Client: The target is a UPF0033 domain-containing protein from Pasteurellaceae: MEYQLDLTAYRCPLPLLMIKKALATLAKGDVLWVTLAAHSSVEDIRLLCDELGYEFQSKQPVNQTDKRLVFAIFLQ

The starting nanobody, numbered sequentially along its chain: EVQLVESGGGLVQAGGSLRLSCAASGSISSFYAMGWYRQAPGKQRVVVASIFNGGATLYSNSVKGRFTISRDNAKNTVYLQMNSLKPEDTAVYYCWLAEGLRIGYWGQGTQVTVSS

This is the structural model for those sequences.
Amino acid sequence: MEYQLDLTAYRCPLPLLMIKKALATLAKGDVLWVTLAAHSSVEDIRLLCDELGYEFQSKQPVNQTDKRLVFAIFLQ
Amino acid sequence: EVQLVESGGGLVQAGGSLRLSCAASGSISSFYAMGWYRQAPGKQRVVVASIFNGGATLYSNSVKGRFTISRDNAKNTVYLQMNSLKPEDTAVYYCWLAEGLRIGYWGQGTQVTVSS
Repeated sequence: MEYQLDLTAYRCPLPLLMIKKALATLAKGDVLWVTLAAHSSVEDIRLLCDELGYEFQSKQPVNQTDKRLVFAIFLQ
Repeated sequence: EVQLVESGGGLVQAGGSLRLSCAASGSISSFYAMGWYRQAPGKQRVVVASIFNGGATLYSNSVKGRFTISRDNAKNTVYLQMNSLKPEDTAVYYCWLAEGLRIGYWGQGTQVTVSS
């Protein structure tokens, strides 16, 4: 199942904490799509995915004026 | 021990709206998430929406933009506002509560039926 988590109202370090909480409620085979505010850092989230063995896939926005960050985490 | 009581299900025509409520009572020391599963006939239970103690919300792609989860912290109650309902939304909806990393409590379910 694919899920959407909108964290555009949160600033570092809260997005990492919220992503940890969301992943704990999901199952193997799920995909979590995360949206962060513009200029957010994703490096600590990428490291978390590496530690968990989950695939991390960043996506480019379709609209050049949309500077929010979007990425997908594939639960293994 | 925590008890979850769902309400607000029923029969509605396609395009209509329902609001589900889930009241949590009992010995709640703390929780980090509440939310809803649904199970359609012959299908596995799937997460519909979740709300975390920090206020962040999670939605399945099938309901995003149509359903809204919200919480009244004073009443330990979570709501699911279901708009633009479709026949494929027909299912038993279960409230759940997680106090740790795993969902620890579920309600008995409330039937939602959307007629075409």

Consultant: All structures and binding effects here are computed, and none has been tested experimentally.

Client: The first trial is N53F, in the binder's CDR2, where the asparagine has no steady target contact. What happens?

Consultant: Predicted affinity is about the same. The phenylalanine rests against target L17 and K21 to no evident benefit, so the starting design remains the template.

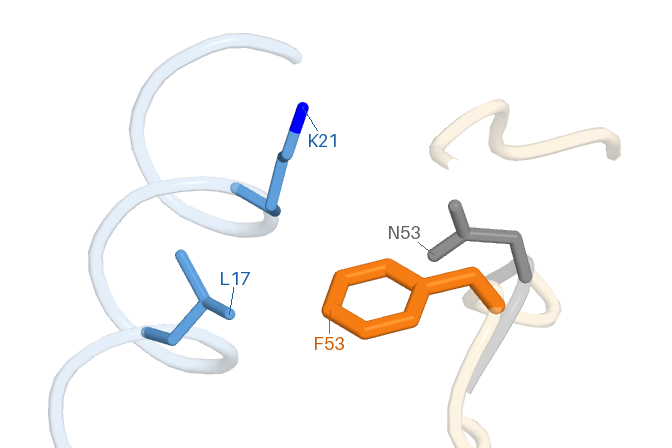
N53F beside target L17 and K21, with the old side chain gray, the new one orange and target residues blue. Each close-up shows one of several predicted models, with close polar atoms joined by dashes; some don't hold up in repeat predictions, and the text doesn't count them.

Client: Binder F52, also in CDR2, lies against K21 and A22 on a target helix. What about F52Y?

Consultant: The prediction comes out level. Tyrosine keeps those contacts and adds packing and a hydrogen bond with target T25. Binder Y32 also engages the helix more, while binder S60 loses target M1. The edit is not kept.

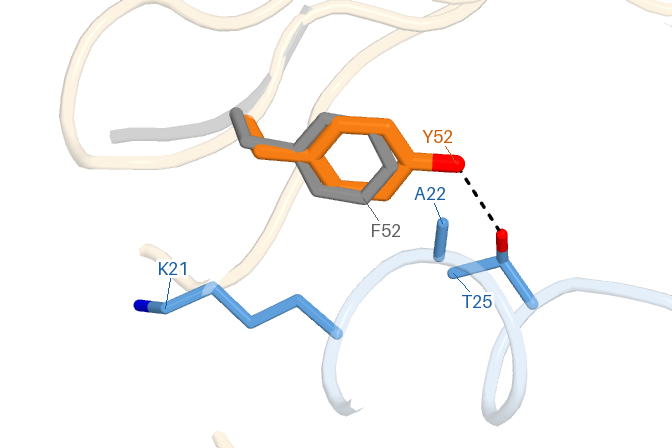
F52Y with target K21, A22 and T25.

Client: CDR2 residue L58 sits against target Y3 and L26. How does L58V fare?

Consultant: It is far less likely to bind, by the model, and no reliable pose emerges. Valine is probably too short to fill this hydrophobic spot.

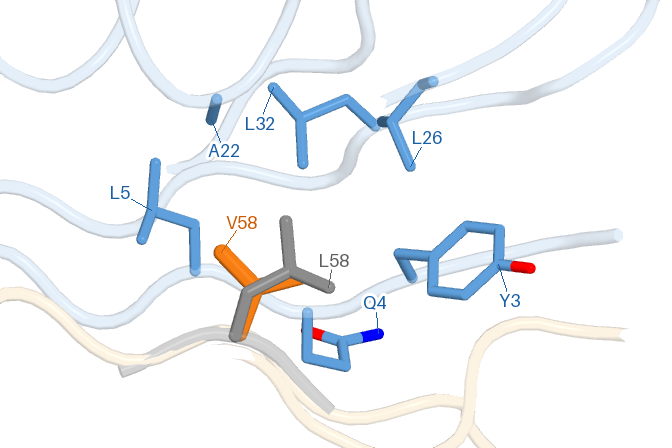
L58V overlaid on the template's pose, with target Y3, Q4, L5, A22, L26 and L32.

Client: In CDR1, Y32 leans on target K21. And Y32S?

Consultant: Expected binding hardly moves. Serine only grazes K21, which suggests the ring is dispensable. The template stands.

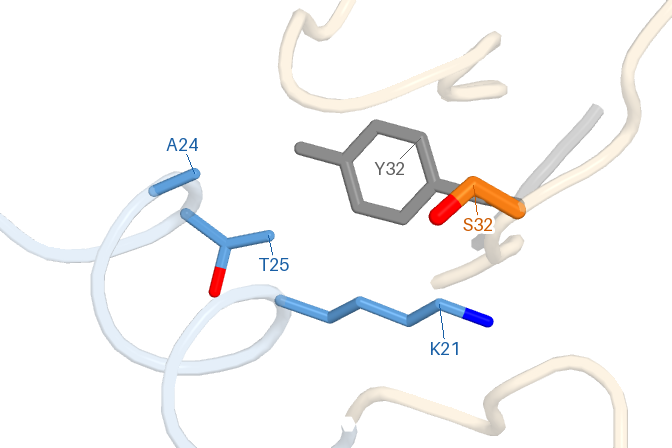
Y32S with target K21, A24 and T25.

Client: Binder Y59, in CDR2, hydrogen-bonds backbone to backbone with target Q4. What does Y59D do?

Consultant: Predicted affinity decreases sharply, and the model cannot place the binder with confidence. A backbone bond alone doesn't explain that, but aspartate favors strands less than tyrosine and may unsettle the pairing.

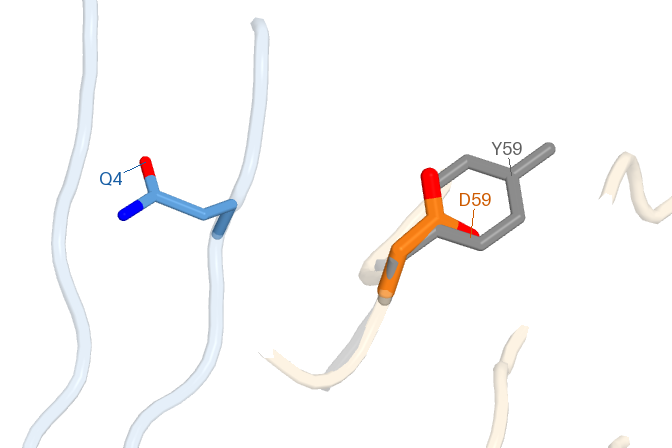
Y59D overlaid on the template's pose, with target Q4.

Client: G55 in CDR2 just brushes target Y10. What about G55N?

Consultant: There is no real change in the prediction. Asparagine touches Y10 just as lightly, and the template keeps glycine.

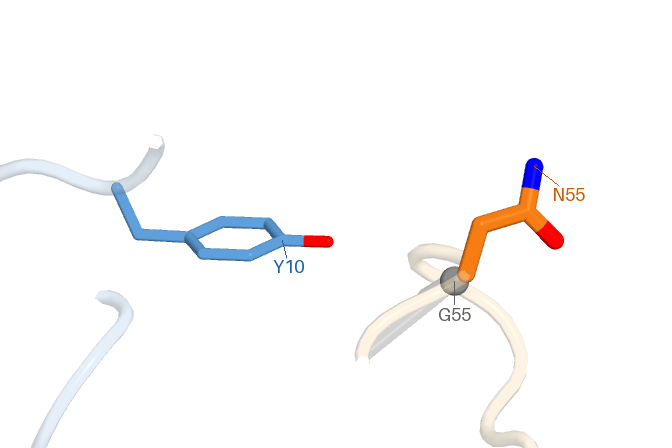
G55N with target Y10.

Client: Next is A33S, at a CDR1 position with no steady target contact.

Consultant: This is expected to be a stronger binder, and it becomes the template. Serine makes no steady contact either, and binder S60 loses target M1, so the contacts don't explain the gain.

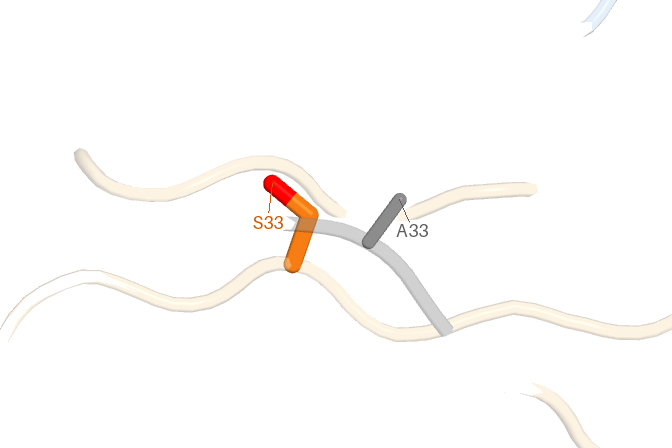
A33S, with no target residue close enough to draw.

Client: On this template, binder N53 grazes target M18 and K21. How does N53F do here?

Consultant: Predicted affinity is essentially unchanged. The ring only skims M18, and the edit is set aside.

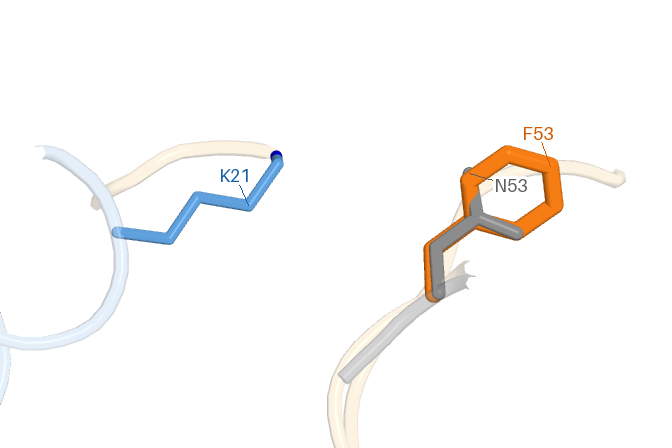
N53F with target K21.

Client: Binder L58 now rests on target Y3 and A22. What about L58W?

Consultant: It comes out far behind in the prediction, without a dependable pose. Tryptophan is probably too bulky. Taken with valine, that suggests a site where fit matters as well as hydrophobicity.

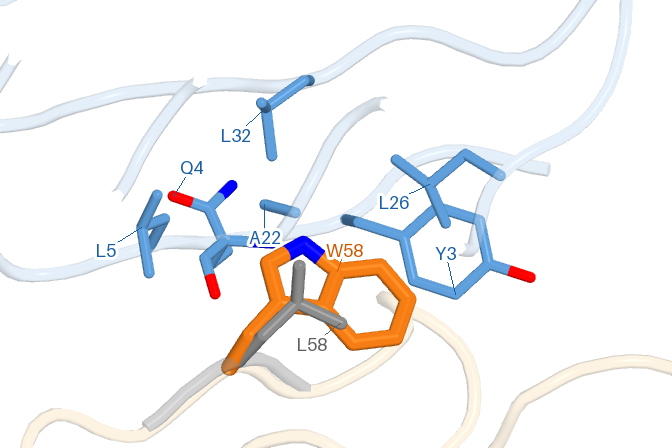
L58W overlaid on the template's pose, with target Y3, Q4, L5, A22, L26 and L32.

Client: CDR2 residue A56 sits against target Y10 and hydrogen-bonds to it through the backbone. And A56Q?

Consultant: The model makes it much less likely to bind and finds no convincing pose. There may be too little room for glutamine beside the target's Y10 loop.

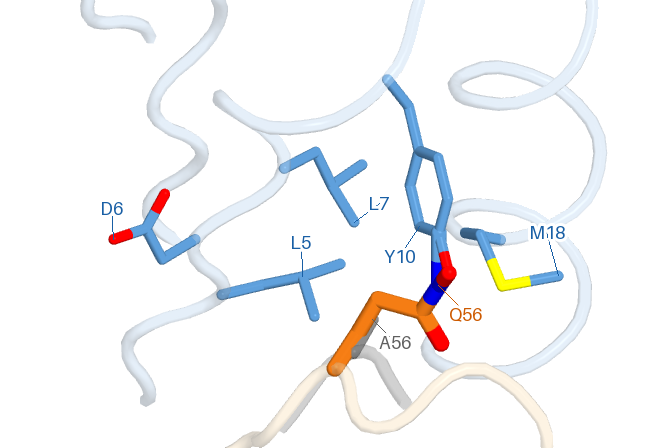
A56Q with target L5, D6, L7, Y10 and M18.

Client: What does L58P do to the binder leucine that meets target Y3 and A22?

Consultant: A much weaker binder is expected, again with no trustworthy pose. Proline lacks leucine's reach, and its constrained backbone could distort the strand next to binder Y59.

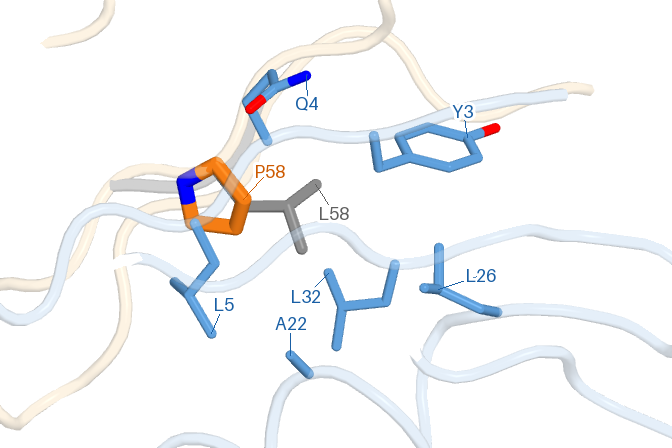
L58P overlaid on the template's pose, with target Y3, Q4, L5, A22, L26 and L32.

Client: And A56L, replacing the binder alanine that packs and bonds with target Y10?

Consultant: Predicted affinity decreases steeply. Leucine does nestle against target L5, L7, Y10 and M18, but the backbone bonds from binder positions 54 and 56 to Y10 disappear, and binder L58 shifts from target A22 to L5. Bulk here probably displaces the loop, costing more than the new packing repays.

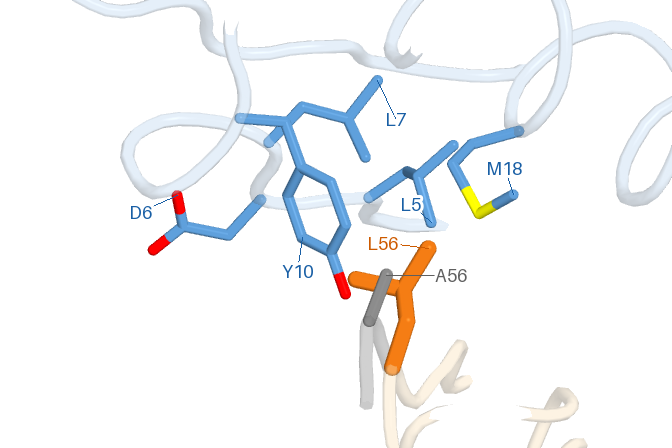
A56L with target L5, D6, L7, Y10 and M18.

Client: Binder Y32 has no steady target contact in the current template. What about Y32L?

Consultant: It falls behind in the prediction. Leucine barely reaches target K21, and L101 in the binder's CDR3 loses its packing on target K20. Since serine was tolerated earlier, leucine may be disturbing the neighboring loop.

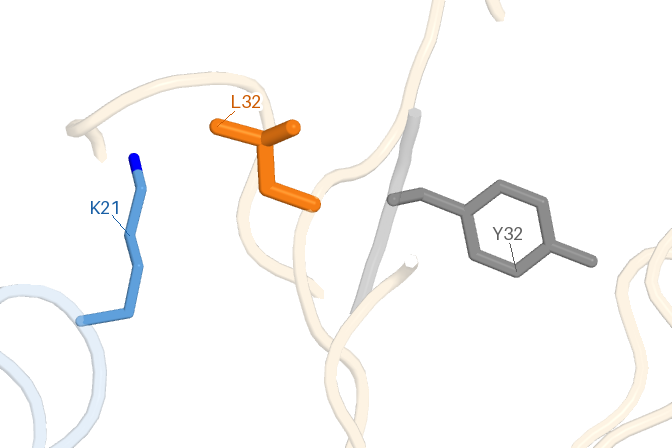
Y32L with target K21.

Client: In CDR3, G100 lightly touches target K21. How does G100N fare?

Consultant: It is about as likely to bind, by the model. Asparagine finds no steady partner, and the template stays.

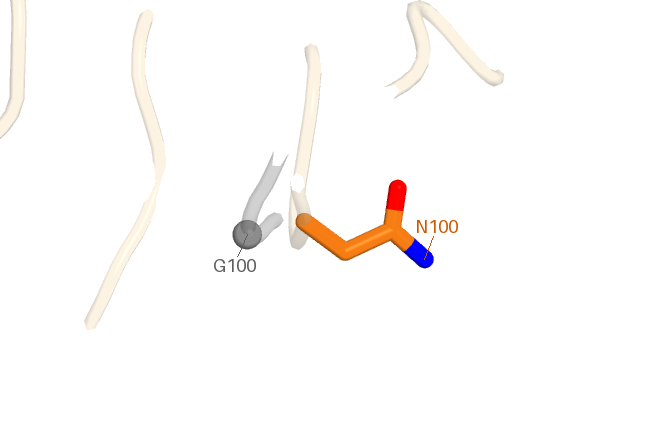
G100N, with no target residue near enough to draw.

Client: Now A56G, at the binder alanine with packing and a backbone bond to target Y10.

Consultant: Predicted affinity increases, and this becomes the template. Glycine gives up the packing but keeps the bond. Binder N53 takes over from G54 in bonding to Y10, binder T57 pairs its backbone with target D6, and binder L58 moves from target A22 to L5. Removing the side chain probably lets CDR2 settle closer and extend the strand pairing, consistent with glutamine and leucine faring poorly.

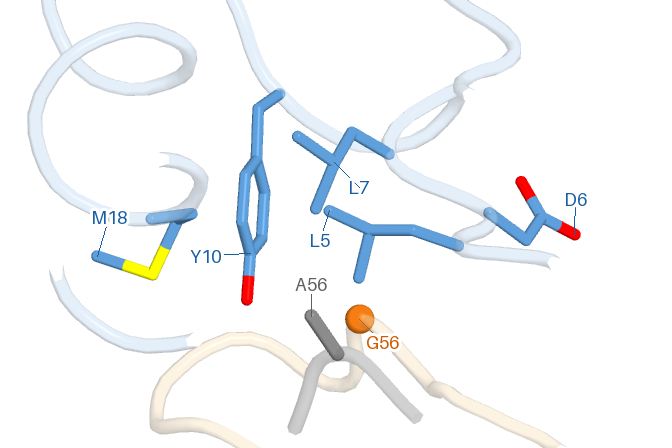
A56G with target L5, D6, L7, Y10 and M18.

Client: Binder T57 now has that backbone bond with target D6. What does T57Y do?

Consultant: It is expected to be a weaker binder. The bond survives, so the contacts offer no explanation; threonine may simply support the strand better here.

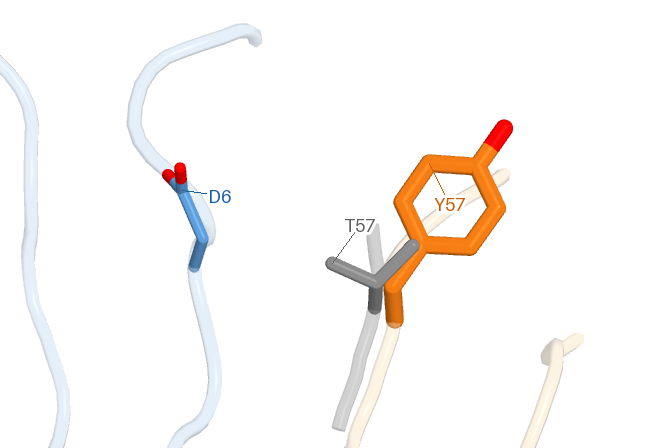
T57Y with target D6.

Client: Binder N53 now bonds through its backbone to target Y10. What happens with N53F?

Consultant: This time it comes out ahead in the prediction and is kept. The backbone bond remains and the ring gains no steady contact, so the cause is unclear. The edit was neutral before A56G, suggesting that its value depends on the rearranged loop.

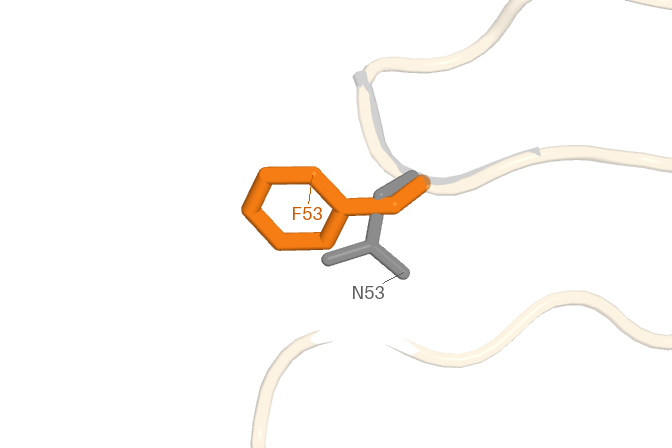
N53F, with no target residue within drawing range.

Client: Which design is best overall?

Consultant: The one carrying A33S+N53F+A56G, predicted to bind far better than the start and with a confidently modeled interface: EVQLVESGGGLVQAGGSLRLSCAASGSISSFYSMGWYRQAPGKQRVVVASIFFGGGTLYSNSVKGRFTISRDNAKNTVYLQMNSLKPEDTAVYYCWLAEGLRIGYWGQGTQVTVSS

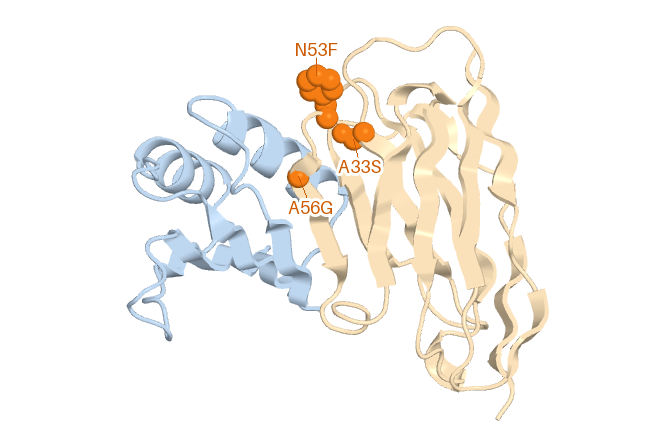
The final complex, with the target pale blue, the binder pale orange and the changed side chains as orange spheres.

Client: What does this target want from a binder?

Consultant: The predictions favor backbone pairing along its exposed strand: binder T57, Y59 and N61 meet target D6, Q4 and E2, while the backbone of binder F53, G55 and G56 bonds to target Y10. Hydrophobic packing accompanies this, with binder L58 on target Y3 and L5, and binder V47 on target Y3, T25 and L26. Binder F52, W96, L101 and I103 cover the target helix between K20 and T25.

On the binder, the model prefers glycine at 56, leucine at 58, threonine at 57 and tyrosine at 59, along with serine at 33 and, once 56 is glycine, phenylalanine at 53. Either phenylalanine or tyrosine suits 52, and asparagine was tolerated at 55 and 100 on earlier templates. It disfavors bulk at 56, valine, tryptophan or proline at 58, aspartate at 59, tyrosine at 57 and leucine at 32. Extra side-chain contacts alone did not raise predicted affinity, so preserving the close backbone fit looks like the priority.